The target was a eukaryotic ADP-ribosylation factor, with the sequence: MNGTQGLIFVVDSCDQARMREARDELHRIINDREMKDSLLLVFANKQDLKEAMKPQEVTDALELSKLKDKVWYVVPSCATTGEGLVEGLSWLSNNVKAPVPPVKK

The starting antibody Fv, numbered sequentially along each chain, was: VH: EVQLVESGGGLVQPGGSLRLSCAASGFTDDSNWFHWVRQAPGKGLEWVAYISARVGVTYYADSVKGRFTISADTSKNTAYLQMNSLRAEDTAVYYCARDLDLFGPPGLLYWGQGTLVTVSS VL: DIQMTQSPSSLSASVGDRVTITCRASQSIQNALAWYQQKPGKAPKLLIYSASTLQSGVPSRFSGSRSGTDFTLTISSLQPEDFATYYCQQNLSSPYTFGQGTKVEIK

Predicted structure:
């Protein structure tokens, strides 16, 4: 739908070796002209594992602070238990912009 | 019960090197995140470096990048800061700090007492 | 790098006064802001994390708030043990920068 698009990006927070590839792909996608006004929600998945990167570390590995004109959020998640999914989707819902009002006469 | 103890500070000439240690004890989890934060005499706090020892990531402030190296020995619960090419502006009390929250409200809950590094001719 | 601009650099106040310290981030840091108290010769002590959540054991006279990139630490009724220097720190992304500090002195 129009108004605001949401990009959901899922990373395996235990796979540090692939974070550079994920970063490059994310930046390519989110900086695309069609994504200009999109929200970015990142699920840092597999947080039930002790070797998982913290959301702070995922933020730095994906260089999210360099997305200066984007609204983004990182949520720890566990896809097998559903942990984090409600928080992430609630954030997305709360940050969707209202449709542009009709032009007044 | 929970302690962070820094050691290794001292007087060193410009261009010299020092290695600081931060020994952690009393922690009940196996979180292995360490920060170094420094404070020049009469000045404010400056974040220096971070390591997640279990994951193996490190981050540095621009002012020390290329000169300082943070590392950790998880079997000893100890973090290290190797400081090379020291300059007068590196003179400070160096604190070791960490949080314990894997899902982090990020905040440095635990701090050591600090160790003084003086870089002077 | 995200810069944290803290103000005022110092203030004088009396016991019982309401004290307000502000910190501005150079870009959005969401709620990733912590406040610390430091007394002379001592390591900093965490007061508030996530902009407004009080650390365990910290008196309720301390509170934190956020409006956009502006963050405020409030001490509702200053006590003798509150004379110290206060720092904010952003911890959204590295480098995890501190503000310059605010010294609170007895009037």
């Amino acid at each position: 739908m129009n108004g605001t698009q949401g990009l959901i990006f899922v990373v395996d927070s235990c796979d540090q070796a692939r974070m550079r590839e994920a970063r490059d792909e994310l930046h390519r996608i989110i900086n695309d002209r069609e994504m200009k006004d999109s929200l970015l929600l990142v699920f840092a998945n597999k947080q039930d594992l002790k070797e998982a990167m913290k959301p702070q570390e995922v933020t730095d590995a994906l260089e999210l602070s360099k997305l200066k004109d984007k609204v983004w959020y990182v949520v720890p998640s566990c896809a097998t238990t559903g942990e984090g999914l409600v928080e992430g989707l609630s954030w997305l819902s709360n940050n969707v912009k209202a449709p542009v009002p009709p032009v007044k006469k | 019960e929970v302690q962070l103890v820094e050691s290794g500070g001292g007087l060193v000439q410009p261009g010299g090197s020092l290695r600081l240690s931060c020994a952690a004890s009393g922690f009940t989890d196996d979180s292995n995140w360490f920060h170094w934060v420094r404070q020049a005499p009469g000045k404010g706090l400056e974040w220096v470096a971070y390591i997640s020892a279990r994951v193996g990531v490190t981050y540095y402030a621009d002012s020390v990048k290329g000169r300082f190296t943070i590392s950790a020995d998880t079997s000893k619960n100890t973090a290290y800061l190797q400081m090379n090419s020291l300059r007068a502006e590196d003179t400070a009390v160096y604190y070791c700090a960490r949080d314990l929250d894997l899902f982090g409200p990020p905040g440095l809950l635990y701090w050591g007492q600090g160790t003084l590094v003086t870089v002077s001719s | 790098d995200i810069q944290m601009t803290q103000s005022p650099s110092s203030l004088s106040a009396s016991v019982g006064d309401r004290v307000t310290i502000t910190c501005r981030a150079s870009q959005s840091i969401q709620n990733a802001l912590a406040w610390y108290q430091q007394k002379p010769g001592k390591a900093p002590k965490l007061l508030i994390y996530s902009a407004s959540t009080l650390q365990s054991g910290v008196p309720s006279r301390f509170s934190g708030s956020r409006s956009g990139t502006d963050f405020t630490l409030t001490i509702s009724s200053l006590q003798p043990e509150d004379f110290a220097t206060y720092y904010c720190q952003q911890n959204l992304s590295s480098p995890y920068t501190f503000g310059q500090g605010t010294k609170v002195e007895i009037k």

All structures and outcomes were computed rather than measured, with effects on binding inferred from models of the complex.

The first trial, heavy G56N, replaced a CDR-H2 glycine that only grazed target Gln16. The model expected binding to hold, and the starting sequence remained the working design. Asn56 found no steady partner, although heavy Arg54 gained a hydrogen bond to the backbone of target Lys50.

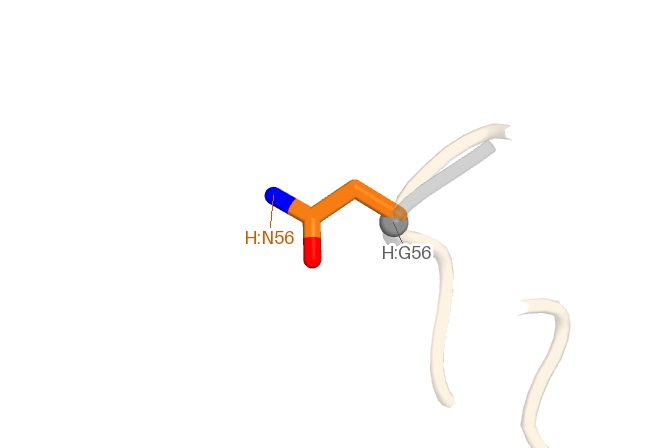
Heavy G56N, with the old residue in gray and the new in orange; target residues, blue in other close-ups, lie too far away to be drawn. Here and below, any dashes link polar atoms that lie close in one sampled model; the discussion ignores those that don't recur across predictions.

Light S94R changed a CDR-L3 serine whose backbone hydrogen-bonded to target Asp60. In silico, affinity declined steeply, and the substitution was discarded. The complex could not be modelled reliably. Arginine might seem a natural partner for aspartate, but this position may have had no room for a large side chain.

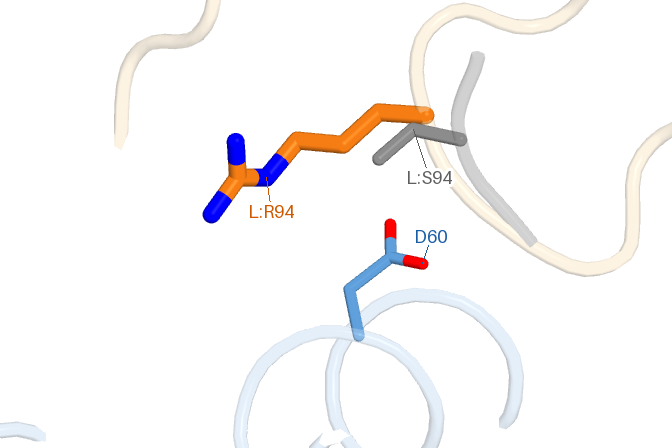
Light S94R beside target Asp60.

Heavy V57I/F103R altered a CDR-H2 valine resting on target Glu57 and a CDR-H3 phenylalanine lying against target Gln47 and Pro76. The prediction was stronger binding, and the pair entered the working design. The larger Ile57 reached target Met53 as well as Glu57, while Arg103 hydrogen-bonded to the backbone of Gln47. Either could have helped, and this trial did not separate them.

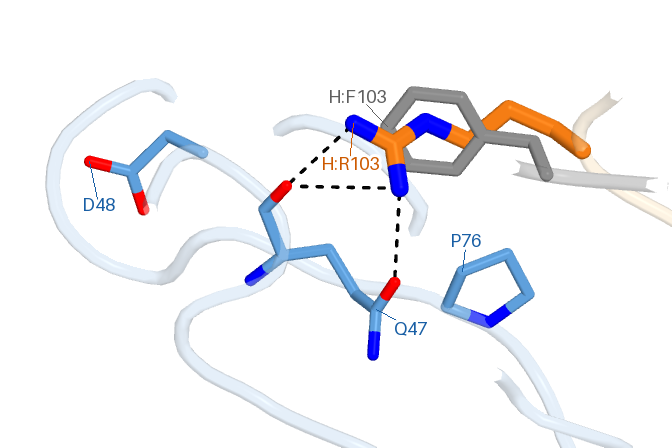
Heavy F103R with target Gln47, Asp48 and Pro76.

Heavy Y59P/D99K replaced a CDR-H2 tyrosine in contact with target Asp60 and a CDR-H3 aspartate salt-bridged to target Lys54. The model expected binding to fall sharply, and neither was kept. No dependable binding geometry emerged. Lysine would have faced a like charge, and proline could have distorted the strand supporting CDR-H2, so both were plausible causes.

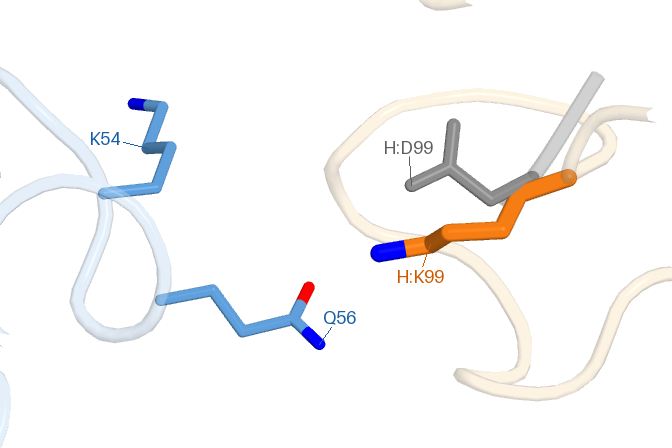
Heavy D99K with target Lys54 and Gln56.

Light A32Y enlarged a CDR-L1 alanine that had no consistent contact with the target. Computed affinity improved over the working design, and the tyrosine was retained. It only brushed target Pro55, Gln56 and Pro76, but its neighbours shifted: light Gln30 moved its hydrogen bond from the backbone of target Trp72 to that of Val74, and light Leu92 settled against target Thr59. Light Gln27 and Asn91 each lost a hydrogen bond. The benefit may have come from reseating the light chain, though the contacts left this uncertain.

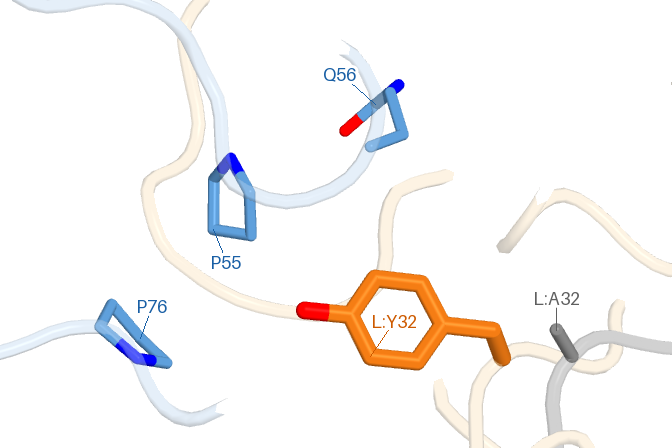
Light A32Y with target Pro55, Gln56 and Pro76.

Heavy V55I extended a CDR-H2 valine that lay against target Gln16 and Met53 and hydrogen-bonded to Gln16 through its backbone. The substitution was predicted to leave binding about unchanged and was set aside. Ile55 kept the hydrogen bond and the Met53 contact but no longer packed against Gln16, so the extra carbon apparently added little.

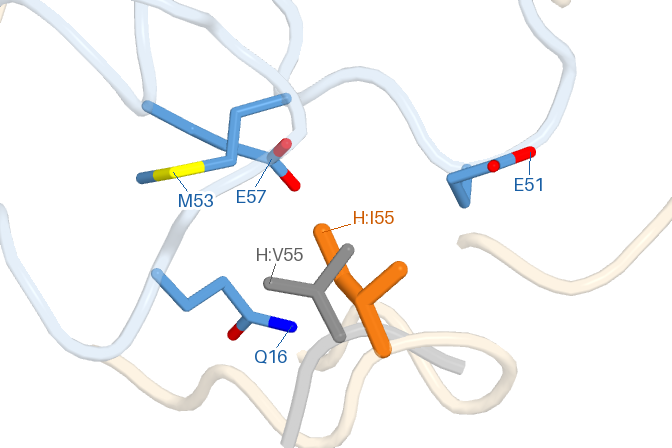
Heavy V55I with target Gln16, Glu51, Met53 and Glu57.

Heavy R103F restored phenylalanine where arginine had been lying along target Gln47 and hydrogen-bonding to its backbone. The model expected a large fall in binding, so arginine stayed. The ring still touched Gln47 but could not donate a hydrogen bond. This reversal isolated position 103 and suggested that the target loop, which includes Asp48, preferred a flexible, positively charged partner to an aromatic one.

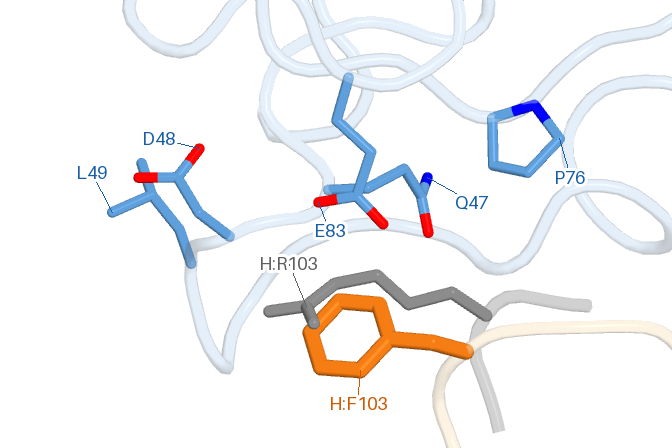
Heavy R103F with target Gln47, Asp48, Leu49, Pro76 and Glu83.

The next trial combined heavy Y50R, at a CDR-H2 tyrosine that touched and hydrogen-bonded to target Glu57, with light L92K, at a CDR-L3 leucine set against target Thr59 and Trp72. In silico, affinity dropped far below that of the working design, and both were rejected. The variant could not be placed on the target with confidence. Charged side chains may have suited either packing site poorly.

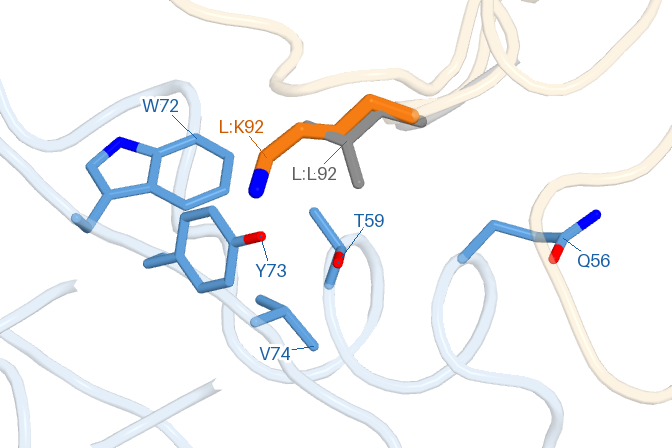
Light L92K, overlaid on the earlier design's pose, with target Gln56, Thr59, Trp72, Tyr73 and Val74.

Heavy S52T added a methyl group to a CDR-H2 serine in marginal contact with target Glu57. The prediction was weaker binding, and serine was kept. Thr52 packed against Glu57, but heavy Tyr50 switched its hydrogen bond from Glu57 to target Asp60, and light Ser93 lost its own bond to Asp60. Although heavy Trp33 gained contacts with Glu57, the rearranged network appeared less favorable.

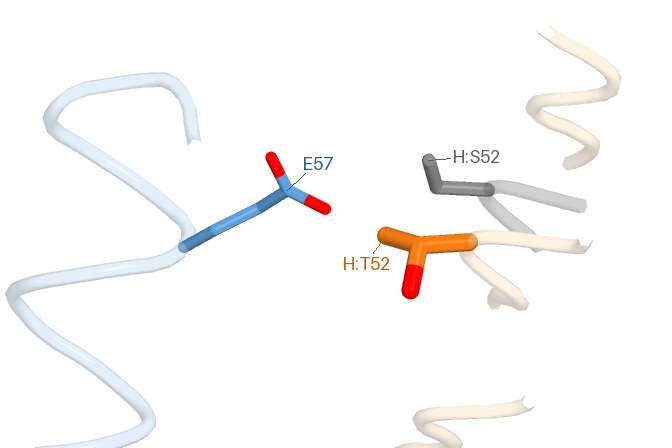
Heavy S52T beside target Glu57.

Light Y32R/L92I replaced the tyrosine skimming target Pro55, Gln56 and Pro76 and the leucine on target Thr59 and Trp72. The model expected binding to fall substantially, and the pair was dropped. Arg32 only grazed target Tyr73 and Val74, while Ile92 kept Trp72 but lost Thr59. Hydrogen bonds from light Gln30 to target Val74 and light Ser93 to target Asp60 also disappeared, suggesting that one or both substitutions had unsettled the light chain.

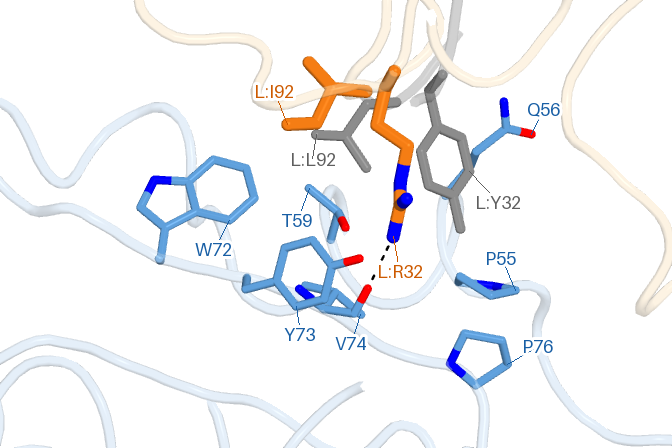
Light Y32R/L92I with target Pro55, Gln56, Thr59, Trp72, Tyr73, Val74 and Pro76.

Heavy S52R returned to the serine at the edge of target Glu57. Computed affinity improved, and arginine joined the working design. Arg52 formed a salt bridge with Glu57 and a hydrogen bond to the backbone of target Ala52. Its length and charge probably let it link the target's helix and preceding loop, outweighing the loss of the bond between heavy Arg54 and target Lys50.

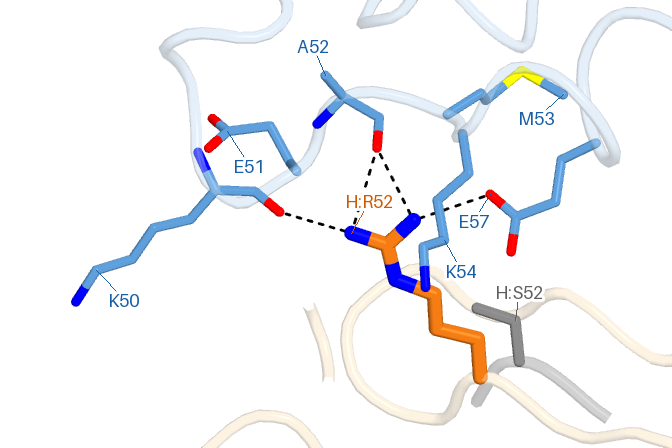
Heavy S52R with target Lys50 through Lys54 and Glu57.

Heavy W33E/V55I changed a CDR-H1 tryptophan that now scarcely met target Lys54, along with the valine that bonded to target Gln16 and now rested on target Glu51. The pair was predicted to strengthen binding and was carried forward. Glu33 formed a second salt bridge to Lys54, alongside heavy Asp99, while Ile55 reproduced the valine's contacts. The new charge pair was the likelier cause, since V55I alone had been neutral, albeit in an earlier background.

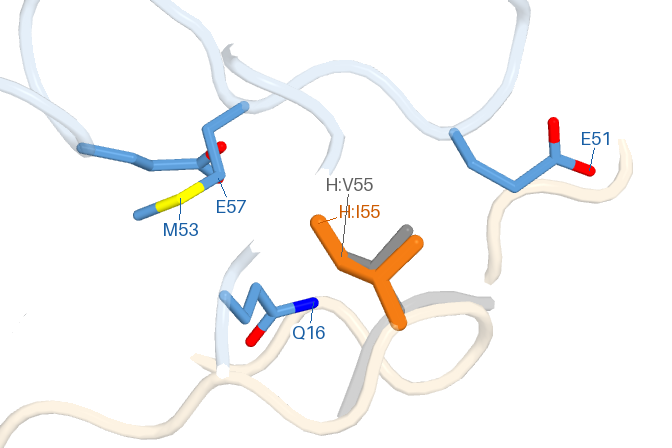
Heavy V55I with target Gln16, Glu51, Met53 and Glu57.

Light L92S/S94Y altered the leucine on target Thr59 and Trp72 and the serine that now bonded to target Asp60 through both backbone and side chain. The model expected a severe fall in binding, and neither was adopted. Ser92 made only glancing contacts, and Tyr94 lay against target Gln56 without bonding to Asp60. Light Ser93 also lost Asp60. Reduced hydrophobic packing and a broken polar network could both have contributed.

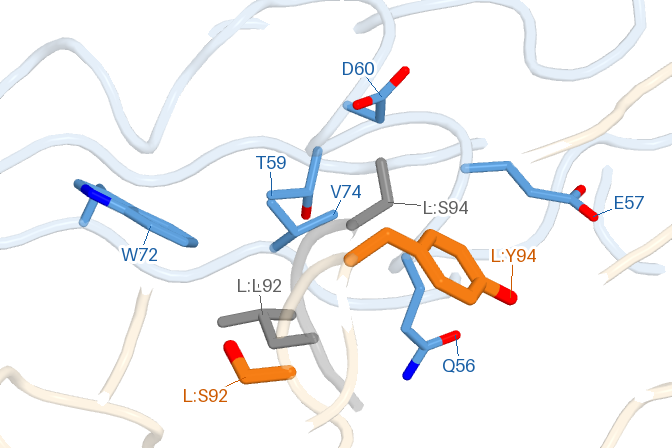
Light L92S/S94Y with target Gln56, Glu57, Thr59, Asp60, Trp72 and Val74.

Heavy R54K, at a CDR-H2 arginine just touching target Glu51, was paired with light Y96F, at a CDR-L3 tyrosine hydrogen-bonded to target Asp60. In silico, affinity was on par with the working design, which was left unchanged. The new lysine had no stable partner, and Phe96 only brushed target Gln56 and Asp60. The lost hydroxyl seemed dispensable, perhaps because light Ser93 and Ser94 still engaged Asp60.

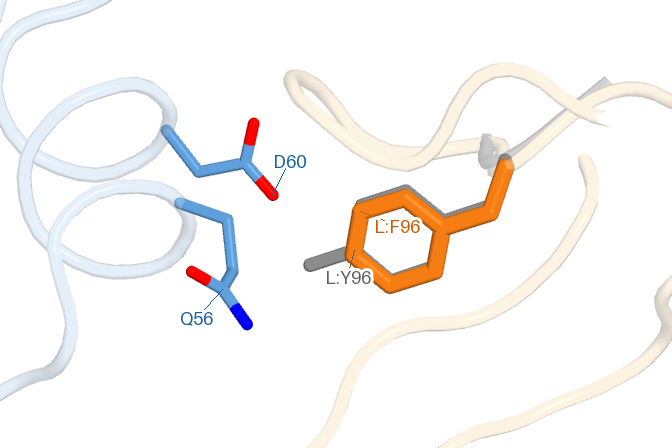
Light Y96F with target Gln56 and Asp60.

Light Y96M removed both the ring and the hydroxyl of that same partner of target Asp60. Predicted binding was essentially unchanged, and tyrosine remained. Met96 made slight contact with target Gln56, against which light Tyr32 now packed. Position 96 thus appeared to need neither its hydrogen bond nor its aromatic ring.

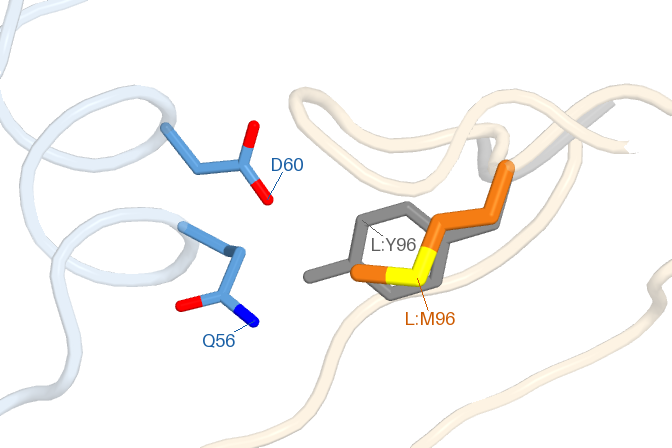
Light Y96M with target Gln56 and Asp60.

Heavy R52P/R103K replaced two arginines, the first bonded to target Glu57 and the backbones of Lys50 and Ala52, the second to the backbone of target Gln47. The model expected binding to hold, and the working design stood. Pro52 packed against Glu57, and Lys103 against Gln47 without the hydrogen bond. Heavy Arg54 took over the bond to Ala52, though it came close to the like charge of target Lys54. This compensation and the charge retained at 103 may have helped, but the contacts did not fully explain the tolerance.

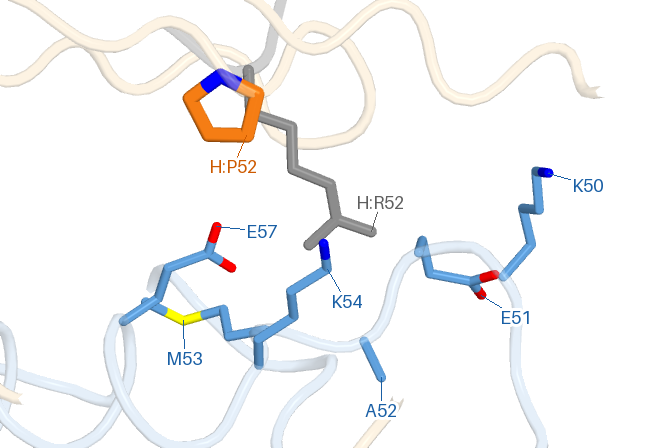
Heavy R52P with target Lys50 through Lys54 and Glu57.

The best design overall carried heavy W33E/S52R/V55I/V57I/F103R and light A32Y. It had a confidently modelled interface and was predicted to bind far better than the start. Its sequence was: VH: EVQLVESGGGLVQPGGSLRLSCAASGFTDDSNEFHWVRQAPGKGLEWVAYIRARIGITYYADSVKGRFTISADTSKNTAYLQMNSLRAEDTAVYYCARDLDLRGPPGLLYWGQGTLVTVSS VL: DIQMTQSPSSLSASVGDRVTITCRASQSIQNYLAWYQQKPGKAPKLLIYSASTLQSGVPSRFSGSRSGTDFTLTISSLQPEDFATYYCQQNLSSPYTFGQGTKVEIK

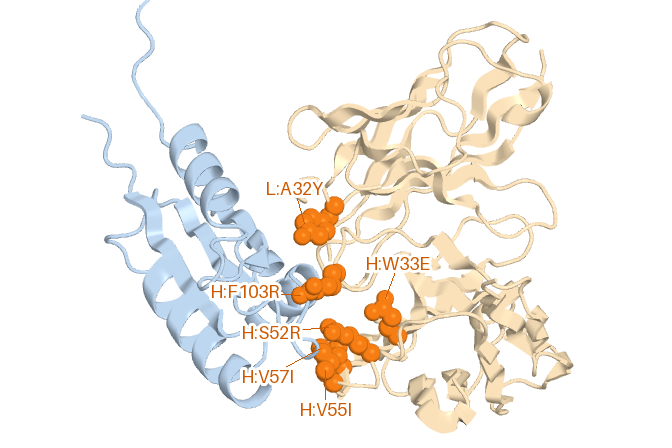
The final complex, with the target in pale blue, the binder in pale orange and side chains differing from the start as orange spheres.

On the heavy chain, the predictions favored charges complementary to the target: Asp30 facing target Lys50, Glu33 and Asp99 facing target Lys54, and Arg52 reaching target Glu57, although proline at 52 was tolerated in one pairing. Heavy position 103 preferred a long, basic side chain beside target Gln47. Heavy Tyr50, Ile57 and Tyr59 surrounded target Glu57 with hydrogen bonds and packing.

On the light chain, the predictions favored tyrosine at 32, leucine at 92 against target Thr59 and Trp72, and small hydroxyl-bearing residues at 93 and 94 for target Asp60. Heavy positions 54 to 56 and light position 96 accepted the changes tried. The models argued against arginine at light 94, threonine at heavy 52 and phenylalanine at heavy 103. Replacing light Leu92 or putting a positive charge at heavy 99 also appeared best avoided, although those changes were only tested alongside others.